The surface this minibinder covers is made of two loops, parts of two helices and a strand residue, and it mixes charged side chains with small polar groups, cysteines and aromatic rings. It belongs to an HMA domain-containing protein from Actinomycetota.

Target sequence: MTTLDLVADDISCGHCKASIESDLGQRPGVHGVEVDIDTRTIHVTYDEDQTSTEAIKAILAEIGYPAT

Starting binder, 94 residues: SIRLLRGLVRNLANHILGIIEKSPGVSDKYKIRVEELASLISASDSREDLERYFRELIRIYNEIEPYFDVEKTEDQIKSVPRTKKRIEDWLRNN

Structure prediction before any mutation:
């Protein structure tokens, strides 16, 4: 298991948090997603054998929250 | 891809909902309609429908702008023009 912290400038409210946690949290290999609205940070726990940092970033861009 | 457009338009709806919920001067009818649009956006595979929903969201945003609680919604207000530009750029290039 790997932890990943990303920043997405478009996170601004609870609706943003709910969208990210729901969509990303259902992806194969993603075991935990927590968004901190105040810091615009996405905390991801994932299985390196099933997904990657690059795949997670691609998903976030697709759902409207490009992250670095 | 249509997934990116859908994500961006849903992002826009999320920001507008955040503004409405923090702005007591905005009529409840706008919250109801934007919630409906958010559901329609999430279920859509149609470029034409997503463009129509985007334009309606912008129309709503412009109609409610005089009633924003600017102090409580500064972050969302800044995010709307940024997201709008990303959607417009996508539509122009696709």
């Amino acid at each position: 298991m790997t932890t990943l912290d990303l920043v997405a400038d478009d996170i601004s409210c609870g609706h943003c948090k709910a969208s990210i946690e729901s969509d990303l949290g259902q992806r194969p290999g993603v075991h935990g997603v927590e968004v901190d609205i105040d810091t615009r940070t996405i905390h991801v726990t994932y299985d390196e054998d099933q997904t990657s940092t690059e795949a997670i970033k691609a998903i976030l861009a697709e759902i409207g929250y490009p992250a670095t | 891809s249509i997934r990116l457009l859908r994500g961006l338009v849903r992002n826009l709806a999320n920001h507008i909902l955040g503004i409405i919920e923090k702005s007591p001067g905005v009529s409840d009818k706008y919250k109801i309609r934007v919630e409906e649009l958010a559901s329609l956006i999430s279920a859509s595979d149609s470029r034409e429908d997503l463009e129509r929903y985007f334009r309606e969201l912008i129309r709503i945003y412009n109609e409610i702008e005089p009633y924003f609680d600017v102090e409580k919604t500064e972050d969302q207000i800044k995010s709307v023009p940024r997201t709008k530009k990303r959607i417009e750029d996508w539509l122009r290039n696709n």

All structures and binding outcomes here are computed, and none is measured. Each mutant is compared with the parent sequence, the best design so far, and its mutations are kept only if it improves on that parent.

## Mutant 1: H15->Q

When H15->Q is put into the binder, predicted affinity falls. Neither the starting design nor this helix 1 mutant can be placed reliably on the target, so no contacts explain the decline.

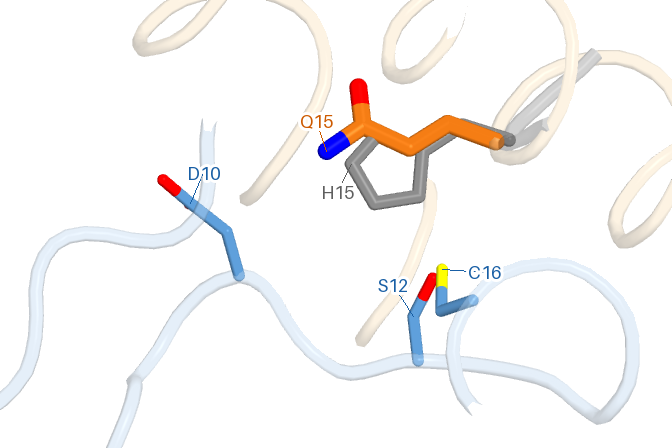
H15->Q, with the old side chain gray, the new one orange and target D10, S12 and C16 blue. Throughout, dashed lines are the polar contacts of just the one model drawn; the text goes by what most predictions agree on, which may be fewer bonds.

## Mutant 2: Q76->L/R86->A

The binder is modified through Q76->L/R86->A, and its computed affinity drops. Two polar side chains in helix 4 become nonpolar, but the binding mode stays uncertain and neither mutation can be singled out.

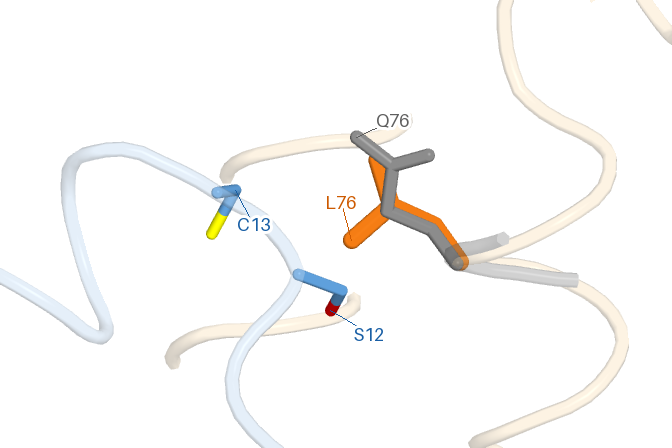
Q76->L with target S12 and C13.

## Mutant 3: R3->Y

In this model, R3->Y appears to leave binding about the same. Trading a charge for an aromatic ring in helix 1 still gives no settled placement, and the starting design remains the parent.

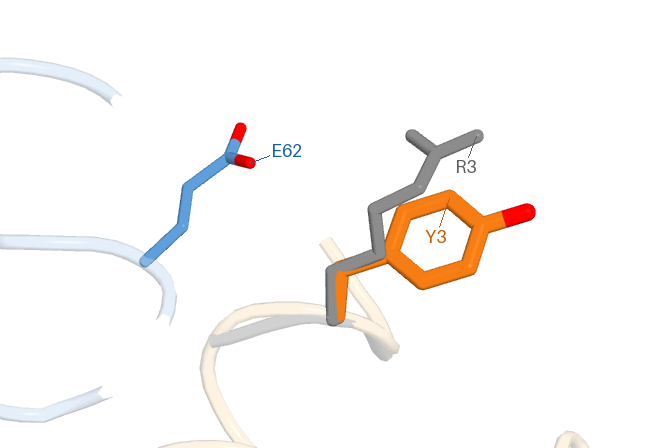
R3->Y with target E62.

## Mutant 4: S79->I

For S79->I, the prediction is better binding. The binder now takes a definite position, with I79 in helix 4 resting against target D10. Isoleucine plausibly offers the aspartate's carbon atoms more surface than serine can. This mutant becomes the parent sequence.

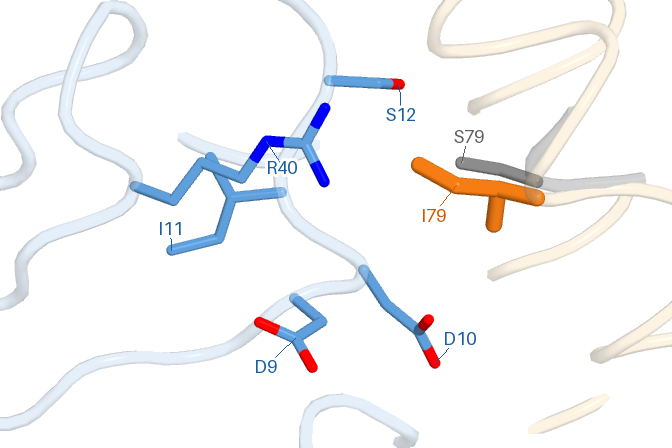
S79->I with target D9, D10 and R40.

## Mutant 5: R3->F/N14->V

Computed against the parent, R3->F/N14->V is strongly negative for binding. Binder R3 lies against target E62 in the parent, while N14 meets target H15 and hydrogen-bonds to target S19 and Y65. The mutant has no dependable placement. Valine cannot make those bonds, though either mutation could be responsible.

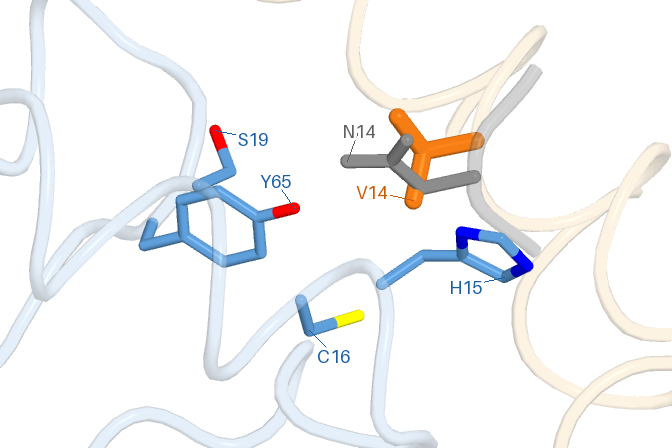
N14->V with target H15, S19 and Y65.

## Mutant 6: N11->Y

With N11->Y in the binder, predicted affinity falls sharply. The parent's N11 hydrogen-bonds to the backbone of target G64 and nestles against G64 and Y65. With tyrosine the docking becomes uncertain, suggesting that a site so close to the backbone suits a compact amide.

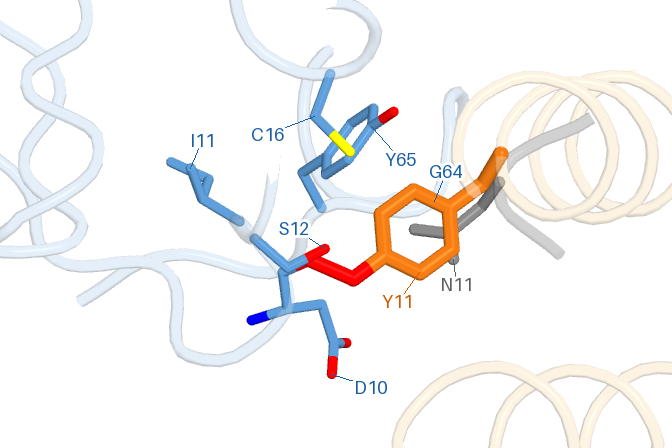
N11->Y with target D10, G64 and Y65.

## Mutant 7: F68->R/I79->S

The binder is altered through F68->R/I79->S, and its modelled affinity declines. Loop position 68 makes no lasting target contact with either side chain. S79 only grazes target D10, and binder H15 loses its hydrogen bond to that residue's backbone. Undoing the earlier isoleucine gain is the likelier cause.

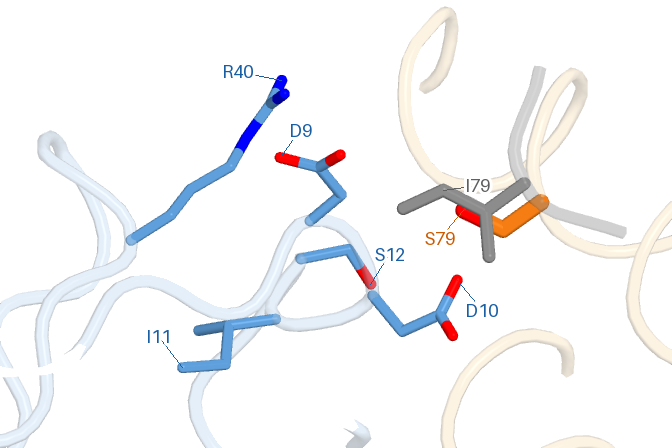
I79->S with target D9, D10 and R40.

## Mutant 8: G7->Y/N11->L

In the model, G7->Y/N11->L appears to leave the binder far worse at binding, with no clear placement. The parent's G7 skims target E62, I63 and G64, where a ring may not fit, and leucine cannot replace the bond from N11 to the target G64 backbone. Their effects cannot be separated.

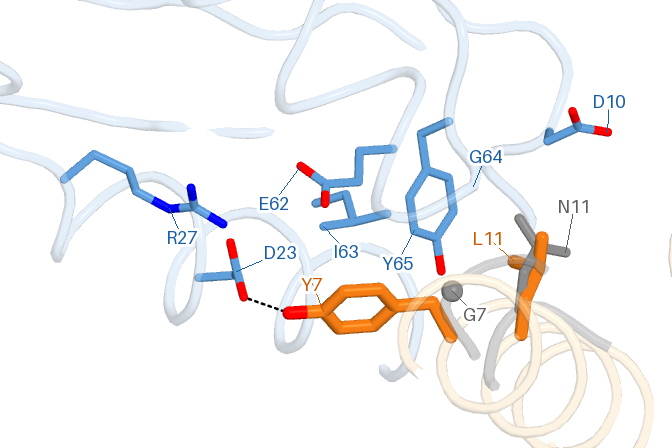
G7->Y/N11->L with target E62, I63, G64 and Y65.

## Mutant 9: N14->F

The forecast for N14->F is weaker binding. Phenylalanine cannot reproduce the hydrogen bonds to target S19 and Y65, and the complex is no longer well defined. Together with the valine mutant, this suggests that position 14 needs a polar group.

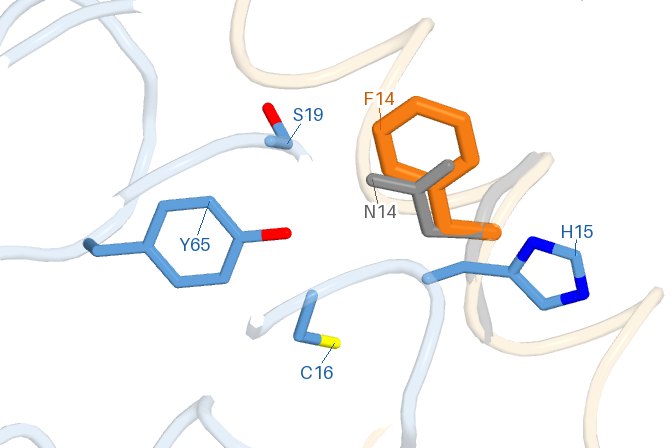
N14->F with target H15, S19 and Y65.

## Mutant 10: Q76->P

Set against the parent, Q76->P is computed to be strongly positive for binding. Glutamine leans on target S12, whereas proline only brushes it. Elsewhere, binder N11 gains a hydrogen bond to target D10, and binder R86 loses its salt bridge to the same residue. Proline's restricted backbone may adjust how helix 4 sits, making the benefit indirect. P76 joins I79 in the parent sequence.

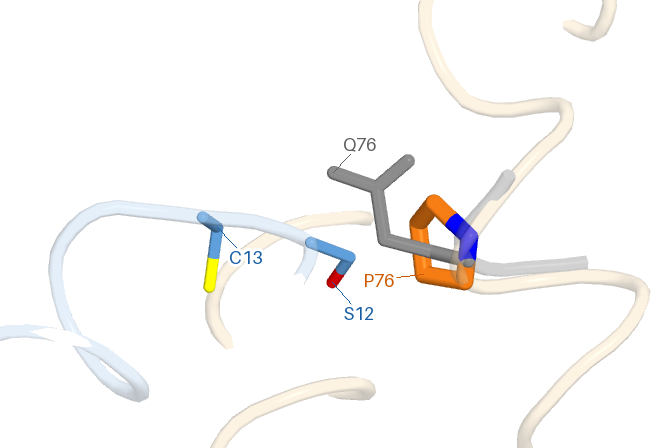
Q76->P with target S12 and C13.

## Mutant 11: H15->Q

When H15->Q is put into this parent, predicted affinity falls steeply. Binder H15 hydrogen-bonds to target S12 and the D10 backbone, and lies against target D10 and C16. With glutamine, the binding mode becomes uncertain. An amide can make similar bonds, so the contacts leave the size of the loss unexplained.

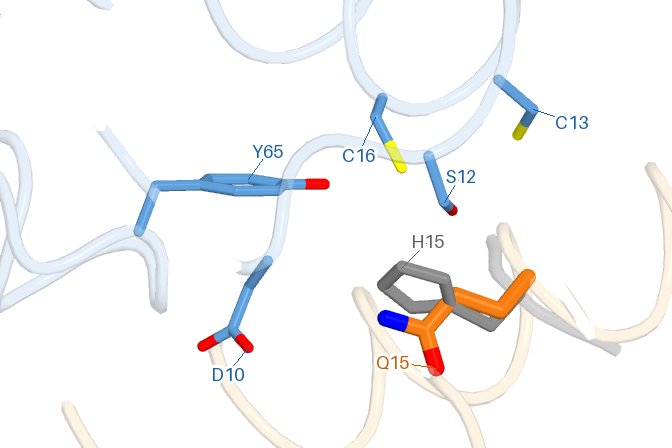
H15->Q with target D10, S12, C13, C16 and Y65.

## Mutant 12: L17->F

Modified through L17->F, the binder loses computed affinity. Both side chains rest against target H15, but binder N14 loses its hydrogen bond to that residue's backbone. The rigid ring may nudge the neighbouring contact out of line.

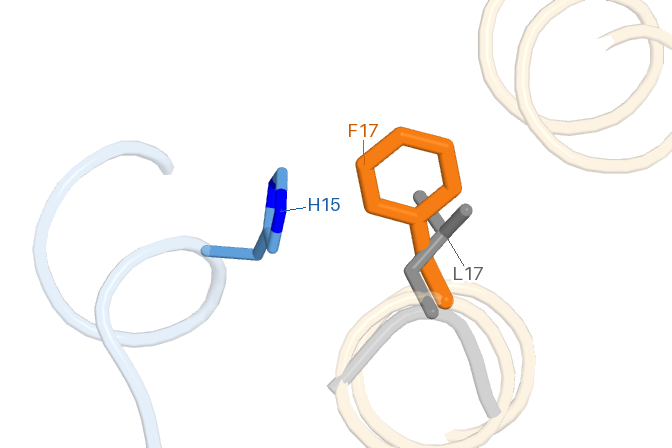
L17->F with target H15.

## Mutant 13: S1->H/G18->L

As modelled, S1->H/G18->L appears to make binding much worse. In the parent, S1 is in faint contact with target E62, and G18 with target C13 and H15. The mutant cannot be docked reliably. Leucine may crowd the space glycine leaves, but neither mutation is tested alone.

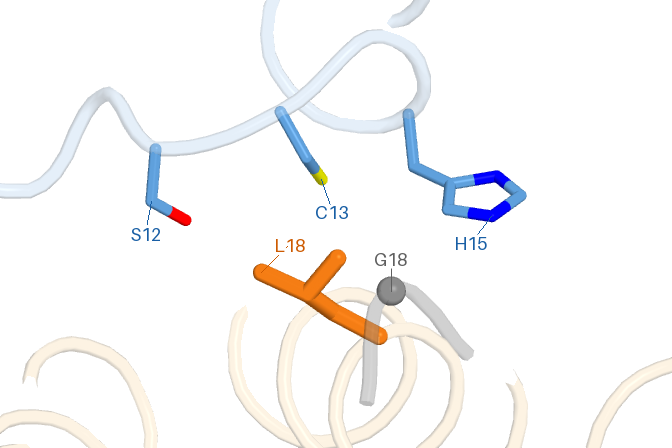
G18->L with target S12, C13 and H15.

## Mutant 14: T83->V

For T83->V, expect much weaker binding. Either side chain in helix 4 scarcely reaches target D10, yet that aspartate regains its salt bridge with binder R86 and loses its hydrogen bond with binder N11. This reverses the exchange seen with proline, hinting that N11 is the more valuable partner.

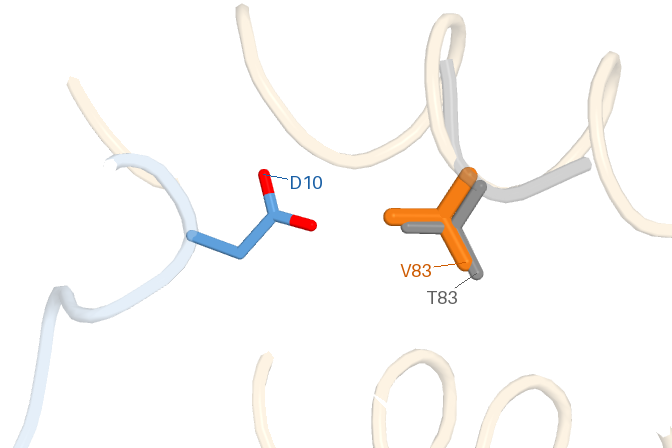
T83->V with target D10.

## Mutant 15: I79->H

Compared with the parent, I79->H has a strongly negative computed effect on binding. Histidine keeps the contact with target D10 and adds hydrogen bonds to it and to the target D9 backbone, while binder P76 settles against target S12. However, binder N11 loses its bond to D10, and binder H15 its contact with target C16. The new bonds apparently displace a better arrangement.

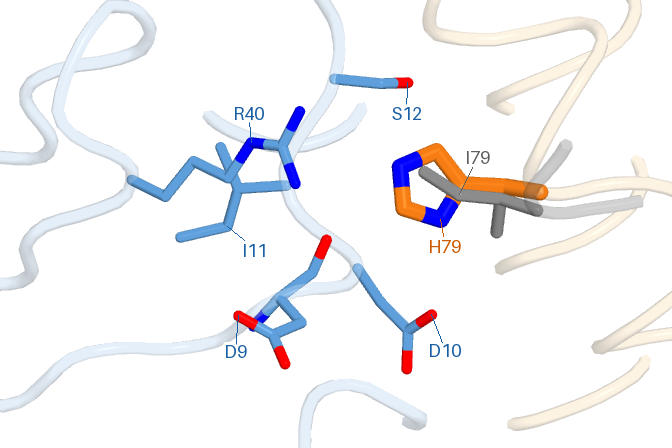
I79->H with target D9, D10 and S12.

## Mutant 16: L17->M

When L17->M is introduced, predicted affinity roughly holds. Methionine lies against target H15 as leucine does, and its flexible chain may adapt where phenylalanine's ring cannot. The parent keeps L17.

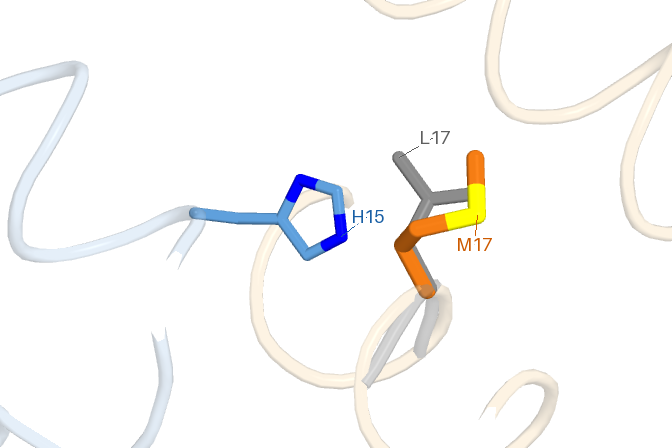
L17->M with target H15.

## Mutant 17: H15->Q/T83->V

The binder is changed through H15->Q/T83->V, and its predicted affinity rises greatly. Q15 retains the hydrogen bonds to target S12 and the D10 backbone, without histidine's close fit against target D10 and C16. V83 stays at the fringe of D10, binder P76 closes on target S12, and binder N11 keeps its bond to D10.

Each mutation alone is strongly unfavorable in this same parent, so the gain belongs to the pair. They may allow helices 1 and 4 to adjust together, although the contacts do not show how. Both enter the parent sequence.

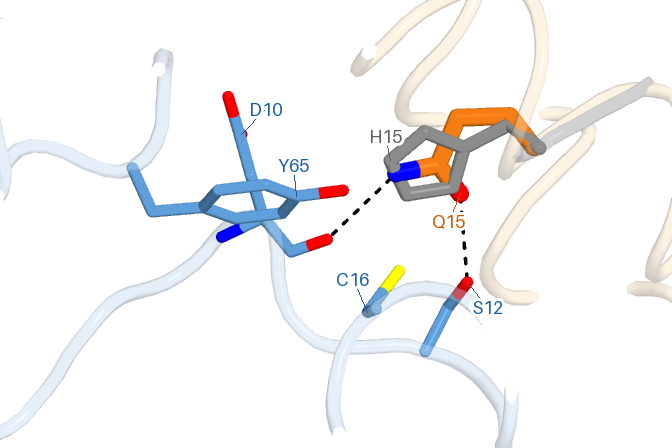
H15->Q with target D10, S12, C16 and Y65.

## Mutant 18: Q15->L

In this model, Q15->L appears to weaken binding severely. Leucine loses the hydrogen bonds to target S12 and the D10 backbone, and only skirts those residues. Binder N11 also trades its bond to target D10 for one to target Y65. Since leucine is close to glutamine in size, the missing polar groups probably account for the loss.

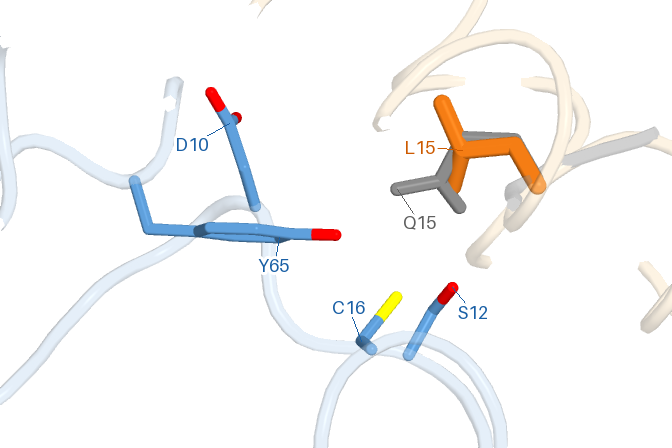
Q15->L with target D10, S12, C16 and Y65.

## What the target asks of a binder

The best design is mutant 17, which carries H15->Q/Q76->P/S79->I/T83->V. It has a confidently modelled interface and is predicted to bind far better than the start.

Final sequence: SIRLLRGLVRNLANQILGIIEKSPGVSDKYKIRVEELASLISASDSREDLERYFRELIRIYNEIEPYFDVEKTEDPIKIVPRVKKRIEDWLRNN

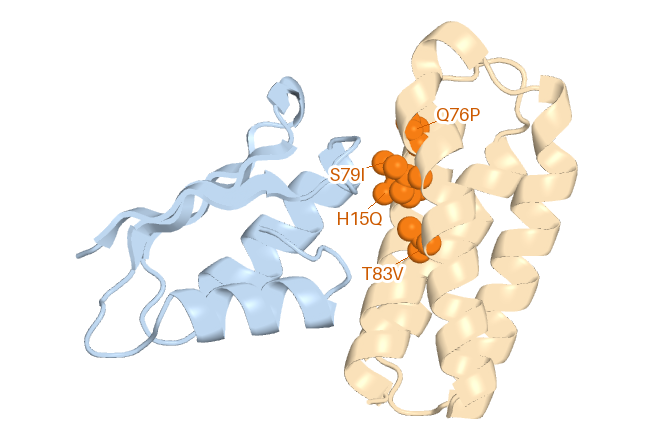
The final complex, with the target pale blue, the binder pale orange and side chains that differ from the start as orange spheres.

The predictions favor a row of amides on binder helix 1. N11 bridges target D10 and the G64 backbone, N14 bonds to target S19, Y65 and the H15 backbone, and Q15 bonds to target S12 and the D10 backbone. Around them, binder R3 lies against target E62, while target H15 is met by a hydrogen bond from binder E21 and by a nonaromatic hydrophobic side chain, leucine or methionine, at position 17.

On helix 4, they favor proline at 76 beside target S12 and isoleucine at 79 against target D10, with V83 and Q15 introduced only as a pair. Salt bridges from binder D75 to target R40 and from binder R82 to target D10 complete the interface, though these positions, like E21, are untested.

The predictions argue against hydrophobic or aromatic replacements for binder N11 and N14, leucine at 15, phenylalanine at 17, histidine at 79 and, less certainly, bulk at G7 and G18. They also disfavor new contacts that come at the cost of the bond between binder N11 and target D10.